The target is a polymerase beta domain protein from the Microgenomates group, and the sequence may cover only one domain of it.

Target sequence: MRAVDKEEIKKRITENKDKLREFGVTKIGVFGSYVRNEQKKDSDIDLLVNFEEGKKTYRNFYNLAAFAEEVLGAEVDLLTPQSVSPYILPHIEKDIDYVQITN

The starting design is an 89-residue minibinder: MEFEEFEELYKESGVNPRNLYNILKKMADAVFRKDEKRYKKLRKEFANLYRKKAPKLYDFMLKAVEKAADNAVIFKLFRKIMDKLKELQ

In silico complex, binder last:
Amino acid sequence: MRAVDKEEIKKRITENKDKLREFGVTKIGVFGSYVRNEQKKDSDIDLLVNFEEGKKTYRNFYNLAAFAEEVLGAEVDLLTPQSVSPYILPHIEKDIDYVQITN
Amino acid sequence: MEFEEFEELYKESGVNPRNLYNILKKMADAVFRKDEKRYKKLRKEFANLYRKKAPKLYDFMLKAVEKAADNAVIFKLFRKIMDKLKELQ
């Protein structure tokens, strides 16, 4: 069932922290249209993901994307800080809404 | 680069989907880990298998796999392609 807003996205992420931790995720942030409450019915969910050192592998990235889409009921766009230009990243981080996965 | 373009190139290629899937998965793993030595070997293997047989598909997939780790749009495309190749097996 599709998550309709950022509050539901955050709730579902929080509910699934153990699985996200298995993929090596340390924190995950919602940005883009969902964080600005501008999403449309078919909007992809924009996520900025931080991984533990050495855990950004193809398998973890693939499995994270598939899991997130299953849990959130929508397509996701996964970014990491390293994949975003230094010019754009500060603008994303201004509005981003993070959930901490690891303690 | 778009999924429909992959479909057209794949359709005309005659390439075995399991073999293509397996080499691409290894290449993606090397790219994500930044294992340059292993990737260089795999890229040579990929070229030996496909550059002459399916040159347009070869060029398309090489660009996609090399960009997938650092480009969310390309990663989404690459994942969709890998899922399709898995289906076709």

The target's site combines a helical face, including Y58, F61, Y62, A65 and E69, with strand residues V76 to L78 and loop residues such as K56, T57 and E75. All structures and binding effects here are computed predictions, with no experimental measurement behind them. Each trial mutates the binder's working design, the best so far, and is compared with it.

What happens with R79Q, in the binder's fifth helix? The calculation strongly disfavors it. Arginine lies against target Y62 and A65 and forms a salt bridge with E69. Glutamine is shorter and neutral, so it probably cannot fill both roles, though the mutant's placement is too uncertain to interpret.

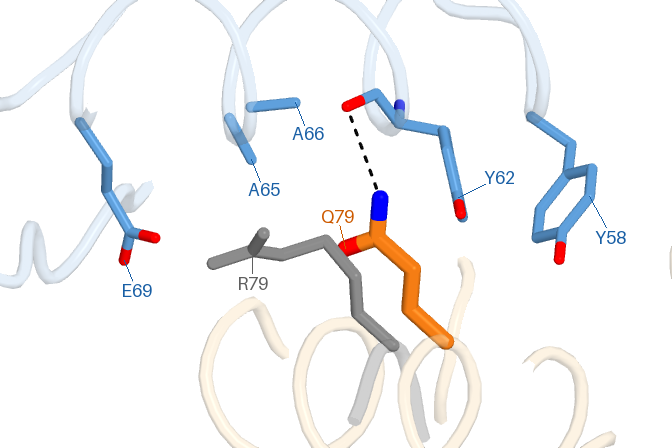
R79Q near target Y62, A65 and E69, with the old side chain gray, the new one orange and target residues blue. Each close-up shows one of several predicted models, with close polar atoms joined by dashes; the text follows the consensus of the predictions, so the two can differ.

How does K25E, in the second helix, fare? It is favored and joins the working design. Lysine only grazes target Y58, whereas glutamate rests against it, and binder F75 gains contact with target Y62 and A65. A negative charge may also sit more comfortably near the target's R59.

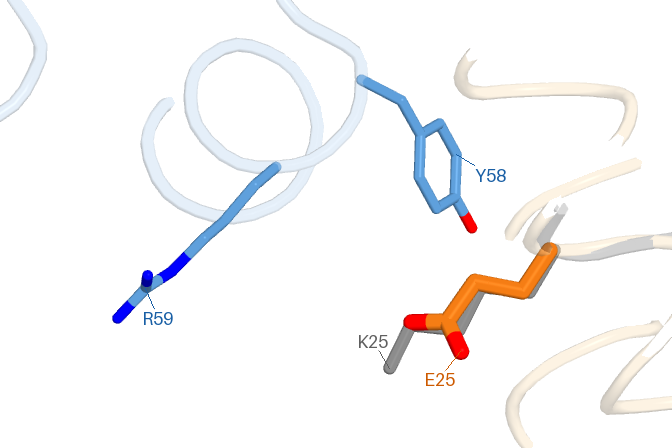
K25E beside target Y58 and R59.

What does A72R do in the fifth helix? This mutation is strongly disfavored. Alanine touches target D77; arginine adds a salt bridge to it and reaches L79, while binder F75 loses target Y62. The new charge pair may not repay the cost of burying a charged group.

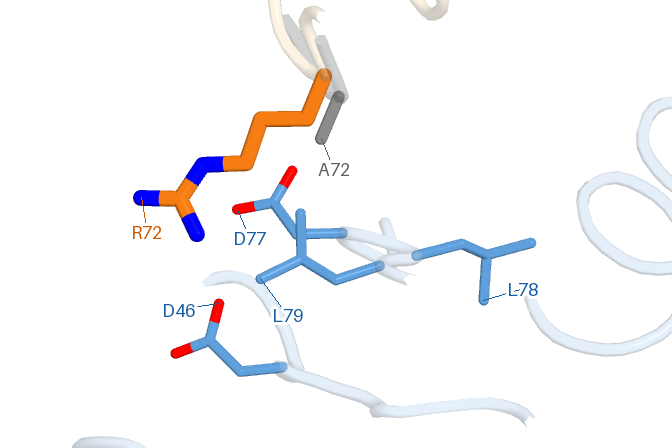
A72R with target D77, L78 and L79.

And K76T, one turn along? The calculation weighs heavily against it. Lysine pairs with the target's acidic D44, E75 and D77, while threonine offers only a hydrogen bond to D77. Binder K80 picks up E75, but this acidic patch seems to need a long, positive side chain at 76.

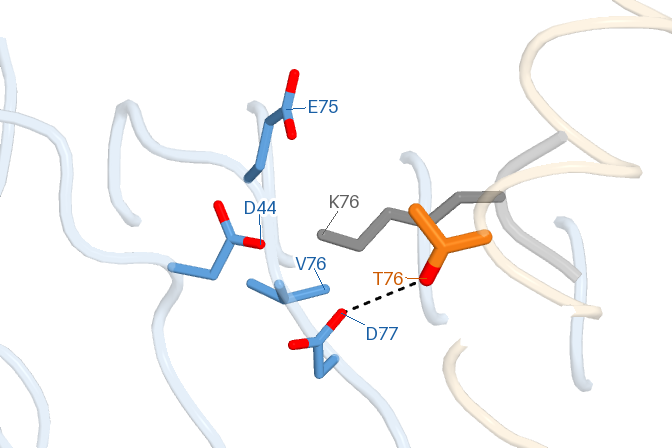
K76T facing target D44, E75 and D77.

What comes of A72M? It is favored by the calculation and carried forward. Methionine keeps alanine's contact with target D77 and extends to F61 and L78. An uncharged, flexible chain plausibly suits these hydrophobic neighbors better than arginine does.

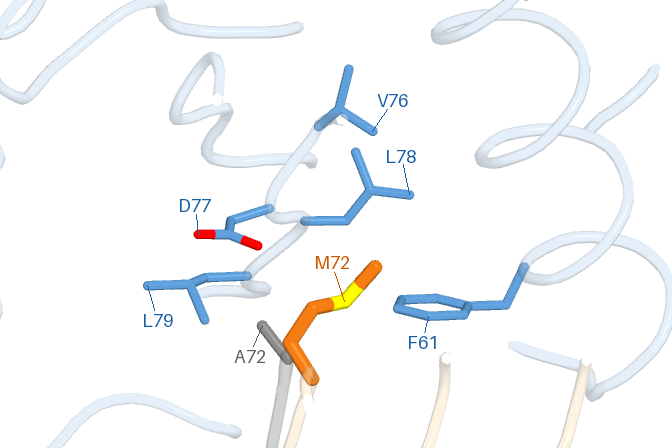
A72M among target F61, D77 and L78.

What about M72Y together with D83I, both in the fifth helix? The pair is favored, and both enter the working design. Tyrosine retains methionine's partners and adds target A65 and V76. Isoleucine gives up aspartate's hydrogen bond to target Y62 and hardly meets it, and binder K76 loses its bridge to target D44. The ring's broader coverage may explain the gain, but this trial cannot separate the mutations.

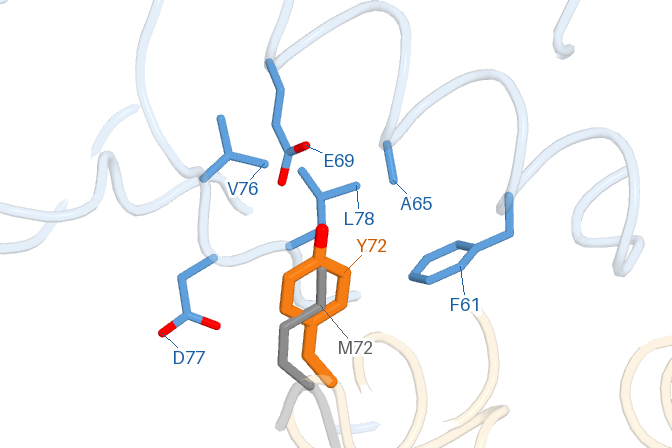
M72Y with target F61, A65, E69 and V76 to L78.

How does the second helix take R33M? The calculation disfavors it. Methionine touches target T57 as arginine does, and reaches G54 too. These contacts do not explain the setback.

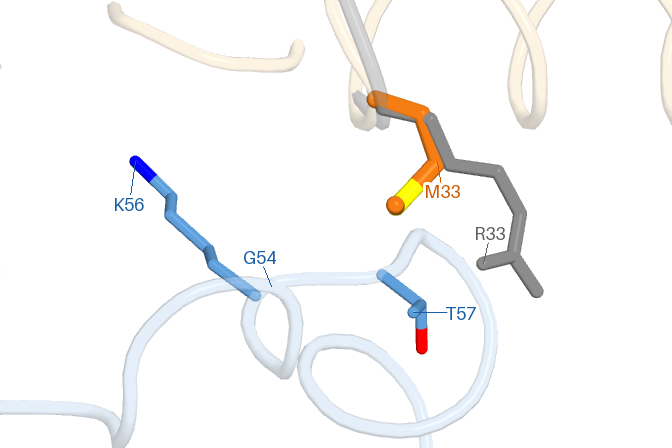
R33M beside target G54, K56 and T57.

What is the effect of F75V, in the fifth helix? It is heavily disfavored. Phenylalanine spans target Y58, F61 and Y62, and valine misses Y62. The binder shifts, gaining contacts around target Y58 and R59 but losing others at K56 and T57. A small side chain probably leaves this aromatic surface underfilled.

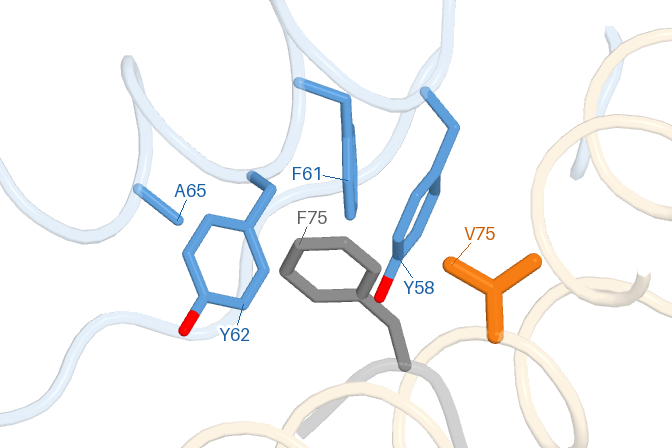
F75V against target Y58, F61, Y62 and A65.

Where does I83T lead? The result is disfavored. Threonine makes a hydrogen bond to target Y62, which isoleucine only brushes. Elsewhere, binder E25 gains a salt bridge to target R59 and binder D70 loses one to target K56, leaving no clear cause.

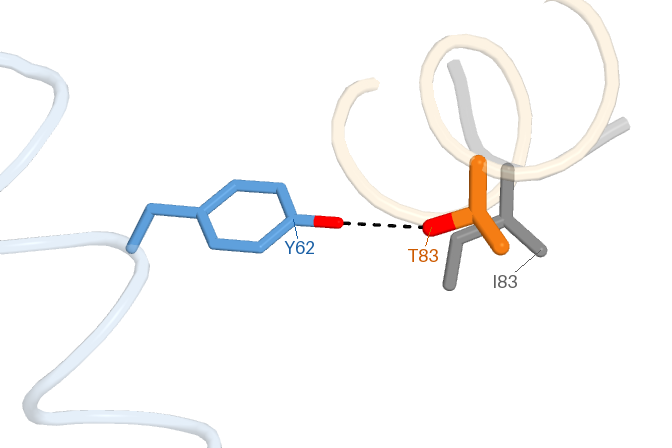
I83T next to target Y62.

What follows from K34E, in a binder loop? The calculation favors it, and it is kept. Lysine has no lasting partner, but glutamate forms a salt bridge with target K56, which lets go of binder F32, A69 and D70. Binder D29 and Y72 also gain hydrogen bonds, to the target's Y58 backbone and E69 respectively. Turning a like charge near K56 into an opposite one is the likely benefit.

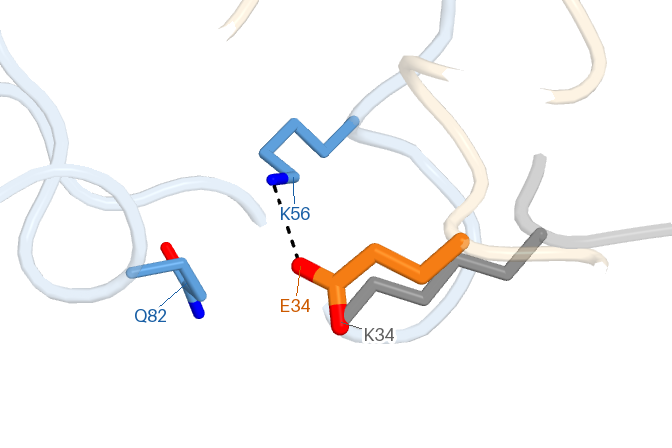
K34E with target K56 and Q82.

How does R33K compare? It is strongly disfavored. Lysine keeps the charge and the contact with target T57, yet binder E34 loses target K56 and binder D29 loses target Y58. Taken with the methionine result, this suggests that arginine's particular shape matters, perhaps in positioning its neighbors.

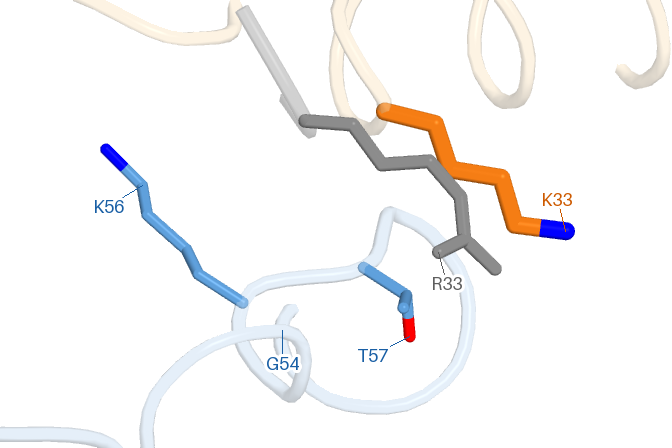
R33K near target G54, K56 and T57.

What does A28Q bring to the second helix? The calculation goes sharply against it. Both residues touch target Y58, so the contacts alone give no reason. Possibly the space beside that ring is too tight for a longer, polar side chain.

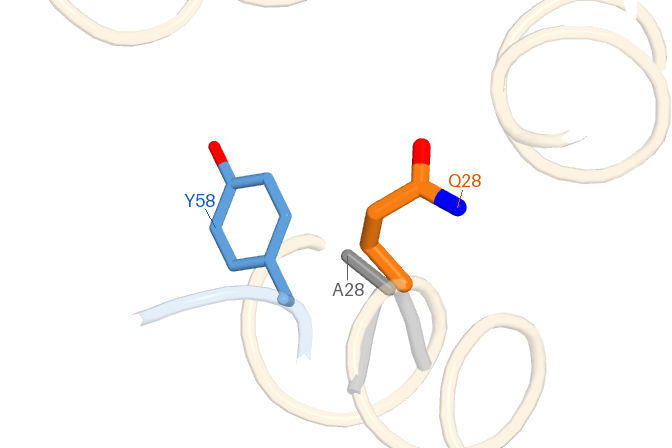
A28Q beside target Y58.

And E34D, in the loop? This mutation is disfavored. The salt bridge to target K56 survives, but aspartate is one carbon shorter and may form it with poorer geometry.

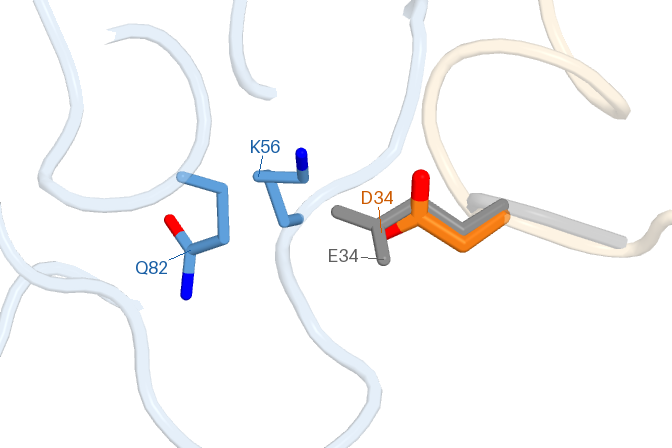
E34D with target K56 and Q82.

How does F75I turn out? It is strongly disfavored by the calculation. Phenylalanine now touches target F61, Y62 and A65, whereas isoleucine meets Y58 and F61, and binder E34's bridge to target K56 disappears. Like valine, this branched side chain misses Y62, suggesting that hydrophobicity cannot replace the ring's reach.

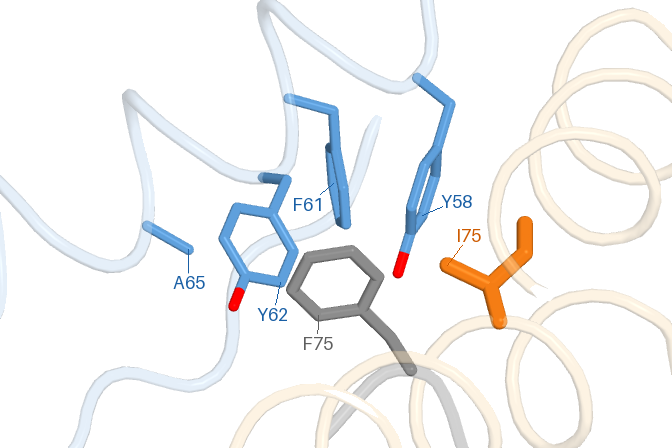
F75I against target Y58, F61, Y62 and A65.

What happens when I83D restores the starting residue? The calculation is essentially indifferent, and isoleucine stays. Aspartate leans on target Y62 and regains the hydrogen bond that isoleucine lacks. Since threonine also makes such a bond, it evidently guarantees no gain. The tie points to M72Y as the useful half of the earlier pair, although the design has since changed at position 34.

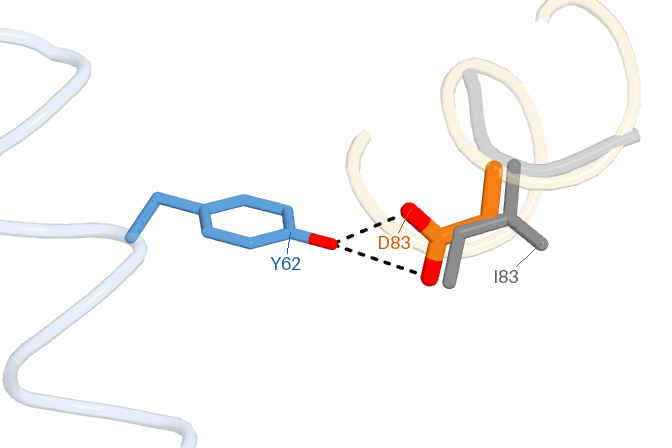
I83D next to target Y62.

What does M82V do in the fifth helix? It is disfavored. Both side chains only skim target Y58, while nearby binder F75 trades target A65 for Y58. The cause may lie within the binder, since valine is smaller and less suited to helices.

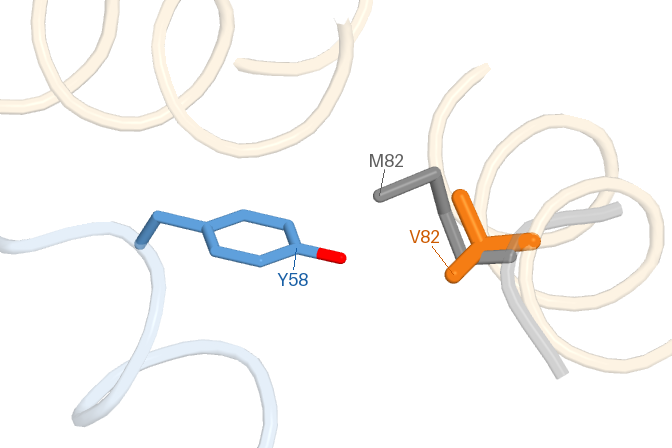
M82V near target Y58.

The best design overall carries K25E, K34E, A72Y and D83I. The calculation strongly favors it over the start, and its interface is predicted with confidence.

Final sequence: MEFEEFEELYKESGVNPRNLYNILEKMADAVFREDEKRYKKLRKEFANLYRKKAPKLYDFMLKAVEKAADNYVIFKLFRKIMIKLKELQ

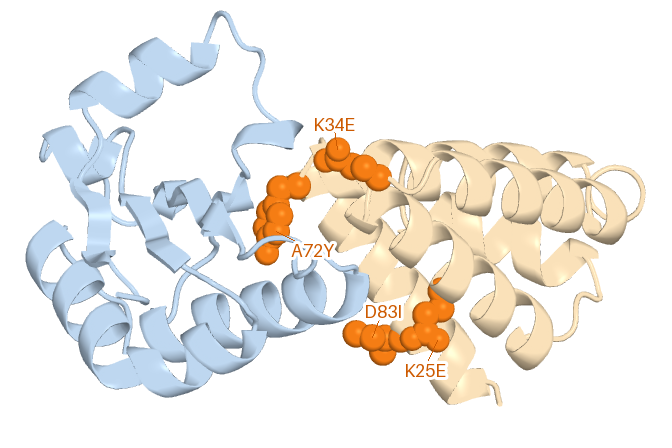
The final complex, with the target pale blue, the binder pale orange and side chains that differ from the start as orange spheres.

What, then, does this target want from a binder? The predictions favor an uncharged core over target Y58, F61 and Y62: phenylalanine at binder position 75, a large neutral residue such as tyrosine at 72 reaching toward the strand, and a small alanine at 28. Binder F32 and F78 also cover Y58, though neither is varied here.

Around that core, the predictions favor long, complementary charges: binder R79 for target E69, binder K76 for the acidic patch around target E75, and binder E34 for target K56. They also prefer glutamate at binder position 25, arginine at 33 and methionine at 82, while 83 accepts isoleucine or aspartate better than threonine. They argue against arginine at 72, glutamine at 28, valine or isoleucine at 75, and shortening the charged side chains at 33, 34, 76 and 79, even where the charge is kept.